Client: What chemical problem does this site on the bacterial antitoxin pose for a nanobody?

Consultant: Acidic side chains sit beside exposed hydrophobic ones on a helix, with lysines nearby. A binder must cover the greasy surface without leaving buried charges unpaired. Every structure and change in binding here is a prediction, not a measurement.

Client: The target is: MMNNFYYWLQRELEQELSKVYKKIHRTAIFRDRFYIWFLNNEDSISIPLNVMKSIYDNGKSIKELSSLIDDAYLARIKK

The starting nanobody is: QVQLVESGGGLVQPGGSLRLSCAASGFTFSDYRMGWFRQDPGKEREFVAALSSSGRAAAYADSVKGRFTISRDNAKNTLYLQMNNPKPEDTAVYYCARYKYRGDPRDPDNVAYWGQGTQVTVSS

The predicted pose of the binder on its target:
């Protein structure tokens, strides 16, 4: 029961995201953040785990998650 | 079929303002990062601005920061570029762009679809 969130993050979510992003290089959990690498080690974003938990608890919306990913990605490409 | 139709271009005086619109159809607009590029005759397309699918995060070319604002209305499937304090150097054809799902927004090779363009002319 308590593992359902981490199971979703580690086993199910990458498959769901790959339907949207074509390819996910890898994911990881580190220091209370969920990391996603898209093409290679330079093409990445991270999202706080508490935000991921909120998505999980509120229906696991891939659309909402994809929107947050795009926000984070674009914010990293400043200037 | 993806369609991007720009409007709102025209002649503007320096120090004035102009608002460009891009009407999108043929895809789920709210799923995609969008942007504006511009092109002078005989030159390559130049990045102007990009906006995340939600509209919450934006990136701008240094030459337009503080003067131009990109925005979107996902309910109306429309992207905007507010051009304040335009300068003669801003004279160009402006293109609406739908990006591929990731990549550097400043690189035109990461654009999947282009609009037909709208001319903006800033008088000197």
């Amino acid at each position: 029961m308590m593992n359902n969130f981490y199971y979703w993050l580690q086993r199910e979510l990458e498959q769901e995201l790959s339907k949207v992003y074509k390819k996910i290089h890898r994911t990881a959990i580190f220091r209370d953040r969920f990391y996603i690498w898209f093409l290679n080690n330079e093409d990445s974003i991270s999202i706080p785990l508490n935000v991921m938990k909120s998505i999980y608890d509120n229906g696991k919306s891939i659309k909402e998650l994809s929107s947050l990913i795009d926000d984070a990605y674009l914010a990293r490409i400043k200037k | 079929q993806v369609q991007l139709v720009e409007s709102g271009g025209g002649l503007v005086q320096p120090g004035g303002s102009l608002r460009l619109s891009c009407a999108a159809s043929g895809f789920t607009f709210s799923d995609y990062r969008m942007g504006w590029f511009r092109q002078d005759p005989g030159k390559e397309r130049e990045f102007v601005a990009a906006l995340s699918s939600s509209g919450r995060a934006a990136a701008y070319a240094d030459s337009v920061k503080g003067r131009f604002t990109i925005s979107r209305d996902n309910a109306k499937n429309t992207l905007y570029l507010q051009m304040n304090n335009p300068k003669p150097e801003d004279t160009a054809v402006y293109y609406c762009a739908r990006y591929k799902y990731r990549g550097d927004p400043r690189d035109p090779d990461n654009v999947a679809y282009w609009g037909q363009g709208t001319q903006v002319t800033v008088s000197s």

Numbering runs sequentially along each chain, without an antibody scheme. Where do they meet?

Consultant: The binder's Arg33, in CDR1, forms a salt bridge with the target's Asp70 and lies against Leu74. CDR2 gathers around the target's Asp70 and Asp71, while CDR3's Pro105 rests on its Leu74 and Ile77.

Client: What does Asp104→Arg do in CDR3?

Consultant: The predicted effect is large and positive. Aspartate only grazes the target's Ile77. Arginine forms salt bridges with its Glu42 and Asp43, packs against Leu39 and the like-charged Lys79, and makes a backbone hydrogen bond with Tyr73. The binder's Arg102 also gains hydrogen bonds to the target's Val20 and Ser66. Greater reach and reversed charge probably help anchor the loop. This becomes the working design.

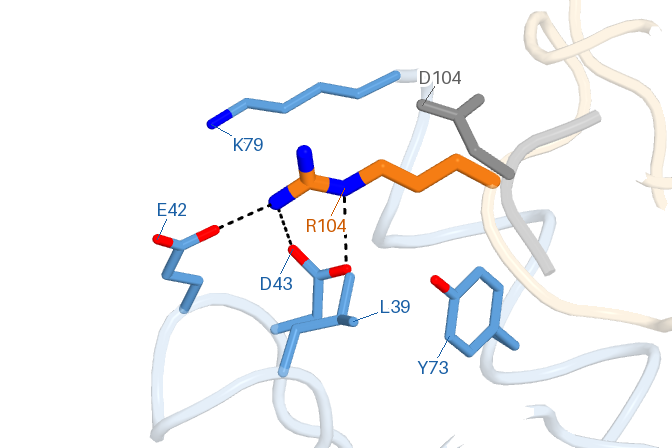
Asp104→Arg near the target's Leu39, Glu42, Asp43 and Tyr73, with the old binder overlaid on the new pose, the old side chain gray, the new orange and target residues blue. In every panel, a dashed line is a polar contact in that particular model; a bond that most other predictions lack is treated as absent in the text.

Client: What about Arg33→Gly + Gly103→Ala + Arg104→Asn?

Consultant: Strongly negative, as predicted, and no reliable pose emerges. The step removes both the arginine paired with the target's Asp70 and the one reaching Glu42 and Asp43. Either loss could matter, and the alanine's share is unknown. The working design stands.

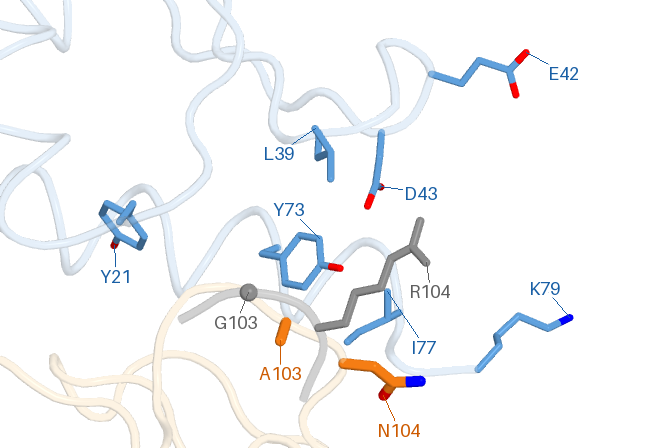
Arg104→Asn + Gly103→Ala with the target's Leu39, Glu42, Asp43 and Tyr73.

Client: And Leu51→Phe + Ala59→Asp + Tyr101→Phe?

Consultant: The predicted effect is negative, so these are dropped. In CDR2, position 51 still just brushes the target's Leu74, and Asp59 meets its Ile77. In CDR3, Phe101 adds the target's Tyr21 to an existing Lys22 contact, but the binder's Arg104 loses Glu42 and Lys79. A carboxylate against isoleucine may be costly, though no edit is isolated.

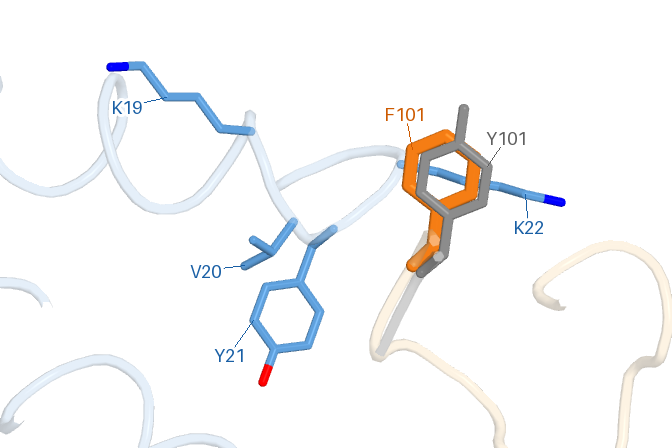
Tyr101→Phe beside the target's Tyr21 and Lys22.

Client: How does Ser53→Phe fare in CDR2?

Consultant: It has a negative predicted effect and is not kept. The backbone hydrogen bond to the target's Asp70 survives, and the ring adds packing on Ser66 and Asp70. However, the binder's Arg102 loses its hydrogen bonds to that same Ser66, suggesting that the ring crowds a useful polar contact.

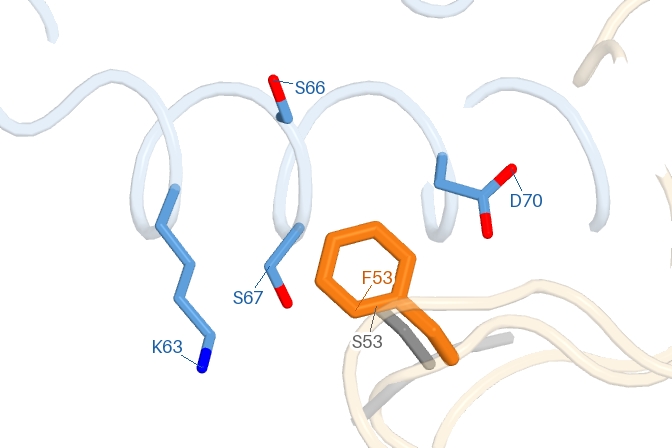
Ser53→Phe near the target's Ser66 and Asp70.

Client: What comes of Pro105→His?

Consultant: A large negative effect is predicted, so proline stays. It lies against the target's Leu74 and Lys79, whereas histidine keeps only Leu74. The binder's Arg102 also loses its hold on the target's Val20. Proline restricts the backbone, so it may be shaping CDR3 for its neighbors.

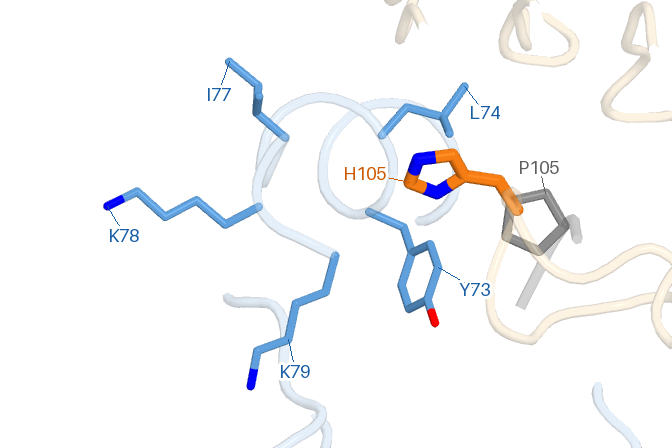
Pro105→His with the target's Leu74 and Lys79.

Client: And Arg102→Trp, in the same loop?

Consultant: The predicted effect is negative, and arginine remains. It hydrogen-bonds to the target's Ser66 and, backbone to backbone, to Val20. Tryptophan gives up those bonds to pack among Tyr21, Phe38, Leu39 and Tyr73, while the binder's Arg104 loses Leu39 and Glu42. Hydrophobic contact apparently cannot repay the lost polar network.

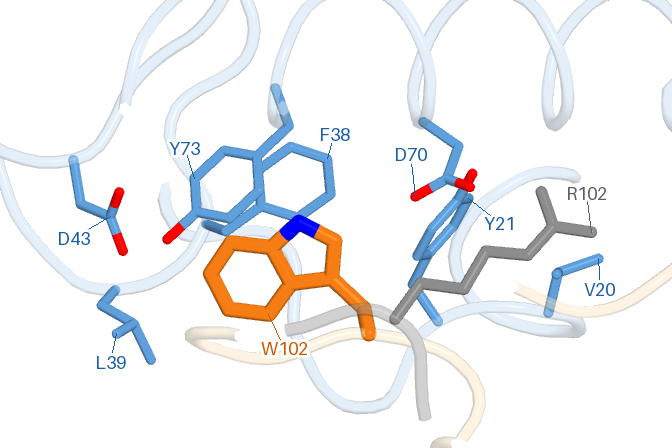
Arg102→Trp among the target's Tyr21, Phe38, Leu39 and Tyr73.

Client: What happens with Ser52→Asn + Ala57→Ser + Tyr101→Arg?

Consultant: The prediction is sharply negative, with no dependable pose, so all are discarded. The binder's Ser52 normally hydrogen-bonds to the target's Asp71, Ala57 sits against that aspartate, and Tyr101 rests on Lys22. Crowding at Asp71 or repulsion between arginine and lysine could be responsible.

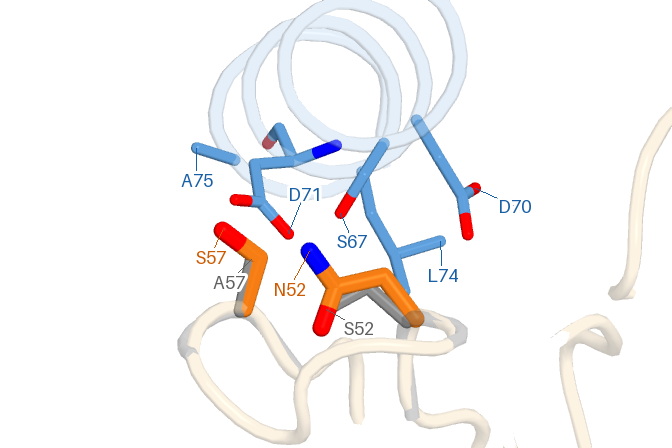
Ser52→Asn + Ala57→Ser overlaid on the earlier pose, near the target's Asp70 and Asp71.

Client: How about Ser53→Thr + Arg56→Gly + Pro105→Ile?

Consultant: Here the predicted effect is heavily negative, the placement is uncertain, and nothing carries forward. Glycine removes the binder's Arg56 salt bridge to the target's Asp71, and isoleucine replaces the proline on Leu74. Both are plausible causes, while threonine cannot be judged separately.

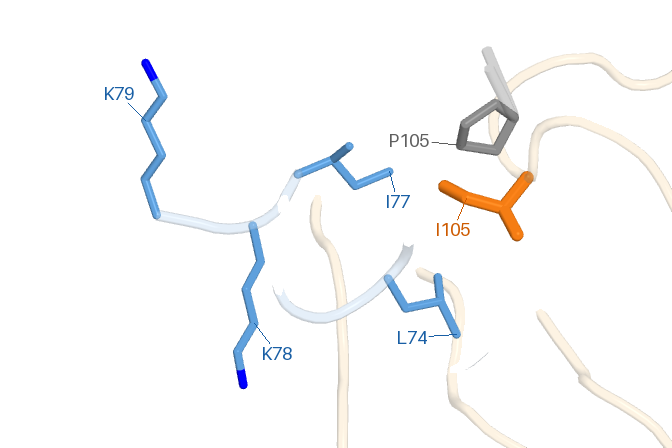
Pro105→Ile beside the target's Leu74 and Lys79.

Client: And Ser54→Gly + Gly103→Ala + Asn110→Tyr?

Consultant: Negative in the predictions, leaving the working design unchanged. The binder loses hydrogen bonds from Ser54 to the target's Asp71 and from Asn110, in CDR3, to its Lys22. Ala103 gains contact with the target's Leu39, but Arg104 loses both salt bridges. The combined polar losses may outweigh that small addition.

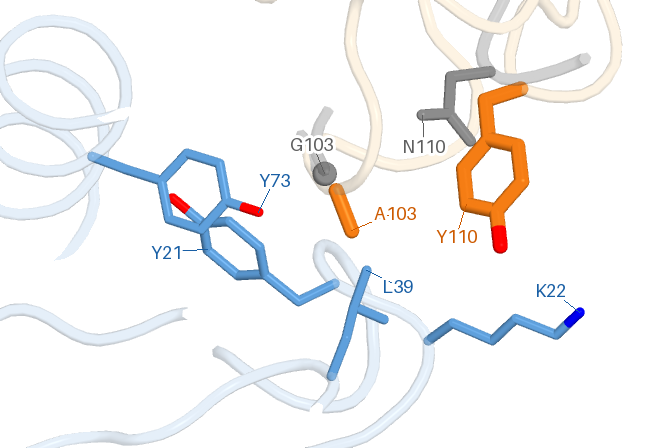
Gly103→Ala + Asn110→Tyr near the target's Lys22 and Leu39.

Client: What does Ser52→Ile + Ser53→Thr + Ala57→Phe give?

Consultant: A large negative predicted effect, without a credible pose, so the step is rejected. The binder's Ser52 and Ala57 fit closely against the target's Asp71. Bulky hydrophobic replacements would plausibly crowd that carboxylate while depriving it of a hydrogen bond.

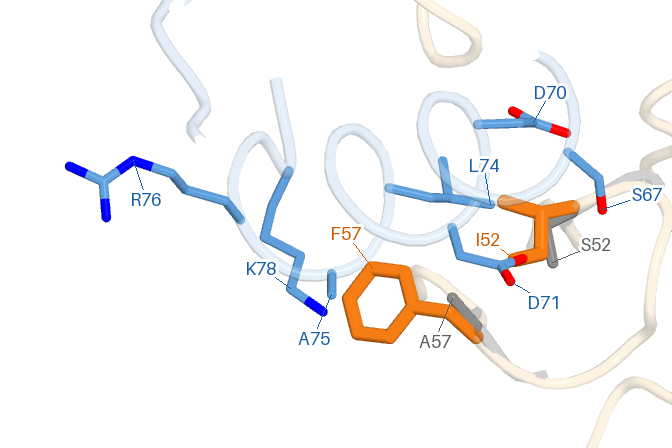
Ala57→Phe + Ser52→Ile overlaid on the earlier pose, near the target's Asp70, Asp71 and Leu74.

Client: What about Asp31→Trp + Ser53→Arg + Gly103→Ile?

Consultant: The predicted effect is positive. Arg53 keeps the backbone bond to the target's Asp70, hydrogen-bonds to Ser66 and packs along Ser67. Ile103 reaches the target's Lys22 and Leu39, where glycine offered almost nothing. In CDR1, Trp31 gives up a salt bridge to the target's Lys63 and finds no stable partner, and Asn110 loses its Lys22 bond. The added coverage probably outweighs these losses. All three edits enter the working design.

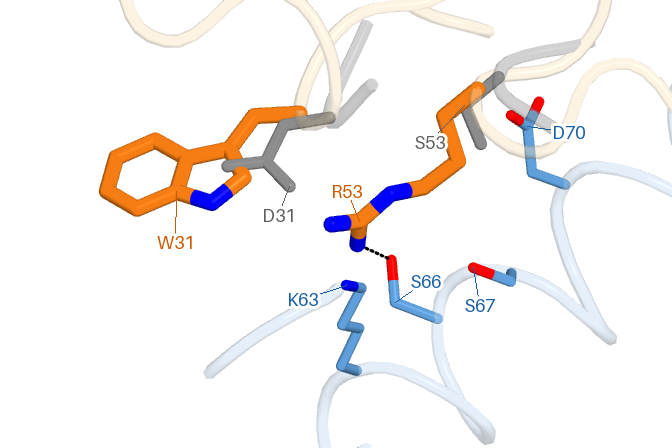
Ser53→Arg + Asp31→Trp with the target's Lys63, Ser66, Ser67 and Asp70.

Client: And Arg53→Thr + Ser54→Tyr + Ile103→Glu?

Consultant: This step's predicted effect is positive, and it becomes the working design. Thr53 trades the target's Ser66 for a hydrogen bond to Ser67, retaining the Asp70 bond. Tyr54 exchanges its Asp71 bond for packing on Glu64 and Ser67. Glu103 adds contact with the target's Tyr21 and Tyr73 and hydrogen-bonds to the backbone of Lys22 and Lys23, which suits a carboxylate. The binder's Trp31 now rests on Lys63. Credit cannot be divided, but threonine, present in two earlier setbacks, is evidently tolerated here.

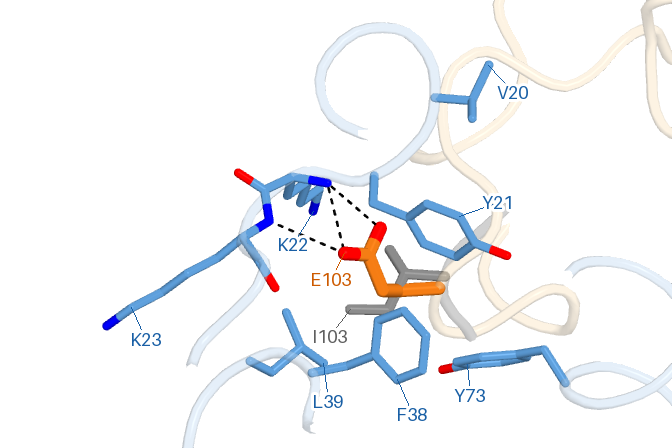
Ile103→Glu among the target's Tyr21, Lys22, Lys23, Leu39 and Tyr73.

Client: What does Ser52→Trp do alone?

Consultant: Its predicted effect is strongly negative, with no trustworthy pose, so serine stays. The small hydroxyl side chain nestles against the target's Asp70 and Asp71, bonding to the latter. An indole probably cannot fit there.

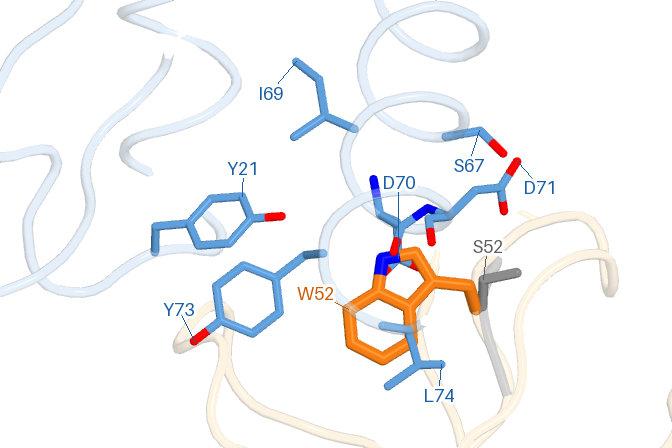
Ser52→Trp overlaid on the earlier pose, by the target's Asp70, Asp71 and Leu74.

Client: How does Arg56→Tyr + Arg104→Ala + Arg106→Tyr turn out?

Consultant: Negative, by prediction, so the arginines remain. Tyr56 still touches the target's Asp71 but loses the salt bridge and a hydrogen bond to Ser67. Ala104 loses the target's Leu39 and Lys79. Tyr106 has no lasting contact, whereas arginine lay along the target's Lys78 and Lys79 and bonded to Lys78's backbone. New packing by the binder's Ala57 apparently does not compensate.

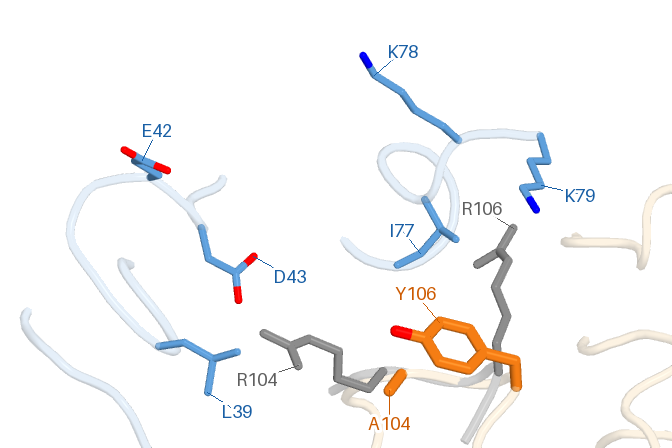
Arg104→Ala + Arg106→Tyr near the target's Leu39, Lys78 and Lys79.

Client: And Ser52→Gly + Tyr101→Asp + Pro105→Ser?

Consultant: The predicted effect is large and negative, no pose is convincing, and the edits are set aside. They remove the hydroxyl bonded to the target's Asp71, the ring on its Tyr21 and Lys22, and the proline on its Leu74. Glycine and serine may also loosen both loops.

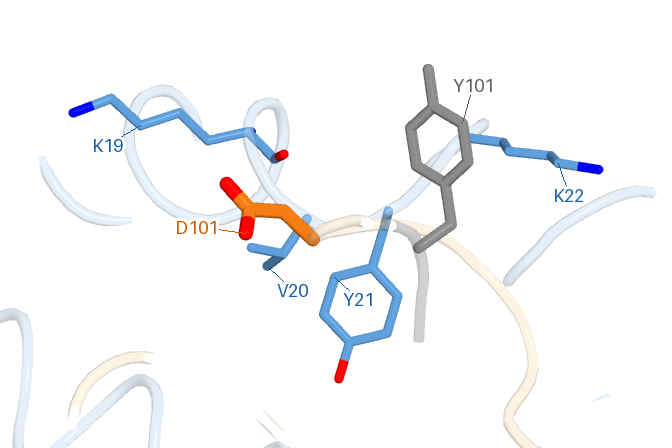
Tyr101→Asp overlaid on the earlier pose, beside the target's Tyr21 and Lys22.

Client: What about Ser52→Asn + Arg102→Trp + Arg106→Tyr?

Consultant: A steeply negative effect is predicted, again without a reliable pose, so the working design holds. The replaced residues bond to the target's Asp71, Val20, Ser66 and Lys78. Tryptophan at 102 was unfavorable alone yet kept a pose, which casts suspicion on the other edits, especially at 52.

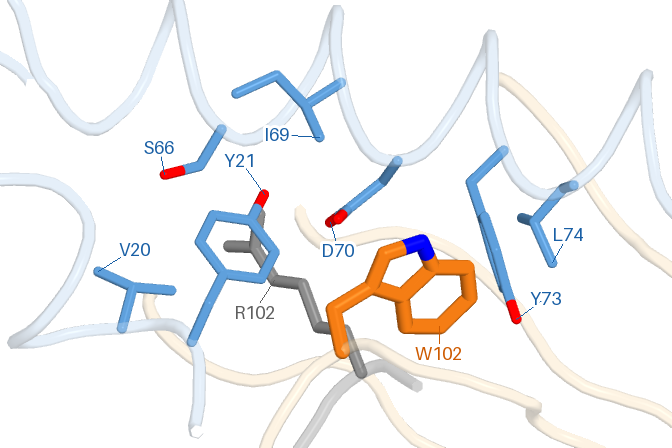
Arg102→Trp with the target's Val20, Tyr21, Ser66 and Asp70.

Client: Which design is best overall?

Consultant: The one carrying Asp31→Trp + Ser53→Thr + Ser54→Tyr + Gly103→Glu + Asp104→Arg. Its predicted binding is far better than the start's, and its modelled interface is confident.

Its sequence is: QVQLVESGGGLVQPGGSLRLSCAASGFTFSWYRMGWFRQDPGKEREFVAALSTYGRAAAYADSVKGRFTISRDNAKNTLYLQMNNPKPEDTAVYYCARYKYRERPRDPDNVAYWGQGTQVTVSS

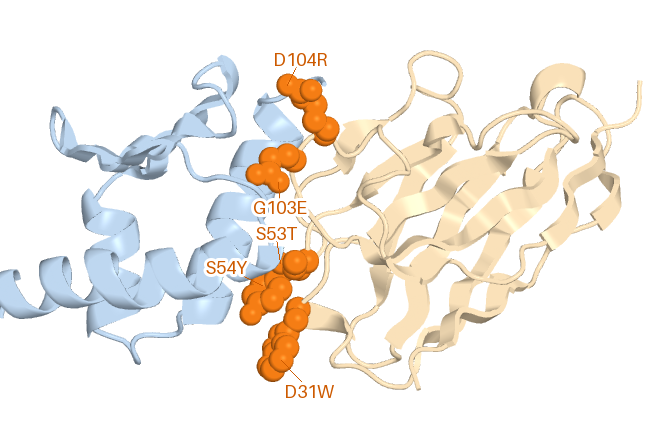
The whole final complex, with the target pale blue, the binder pale orange and side chains that differ from the start as orange spheres.

Client: So what does this target want from a binder?

Consultant: The predictions favor arginines at binder positions 33 and 56, paired with the target's Asp70 and Asp71, and a small hydroxyl at 52. Every variant replacing Ser52 loses its pose, although only tryptophan is tried alone. Thr53 and Tyr54 suit the surface around the target's Ser67, at least in combination with Glu103.

In CDR3, they favor Arg102 bonded to the target's Val20 and Ser66, Glu103 against the backbone of Lys22 and Lys23, and Pro105 on Leu74. Arg104 gives the clearest single gain, but its salt bridges are absent from the final model, so its reach to the target's Leu39 and Tyr73 may matter too.

They argue against bulk at 52, phenylalanine at 53, replacing Pro105, and trading the hydrogen bonds of Arg102 for aromatic packing.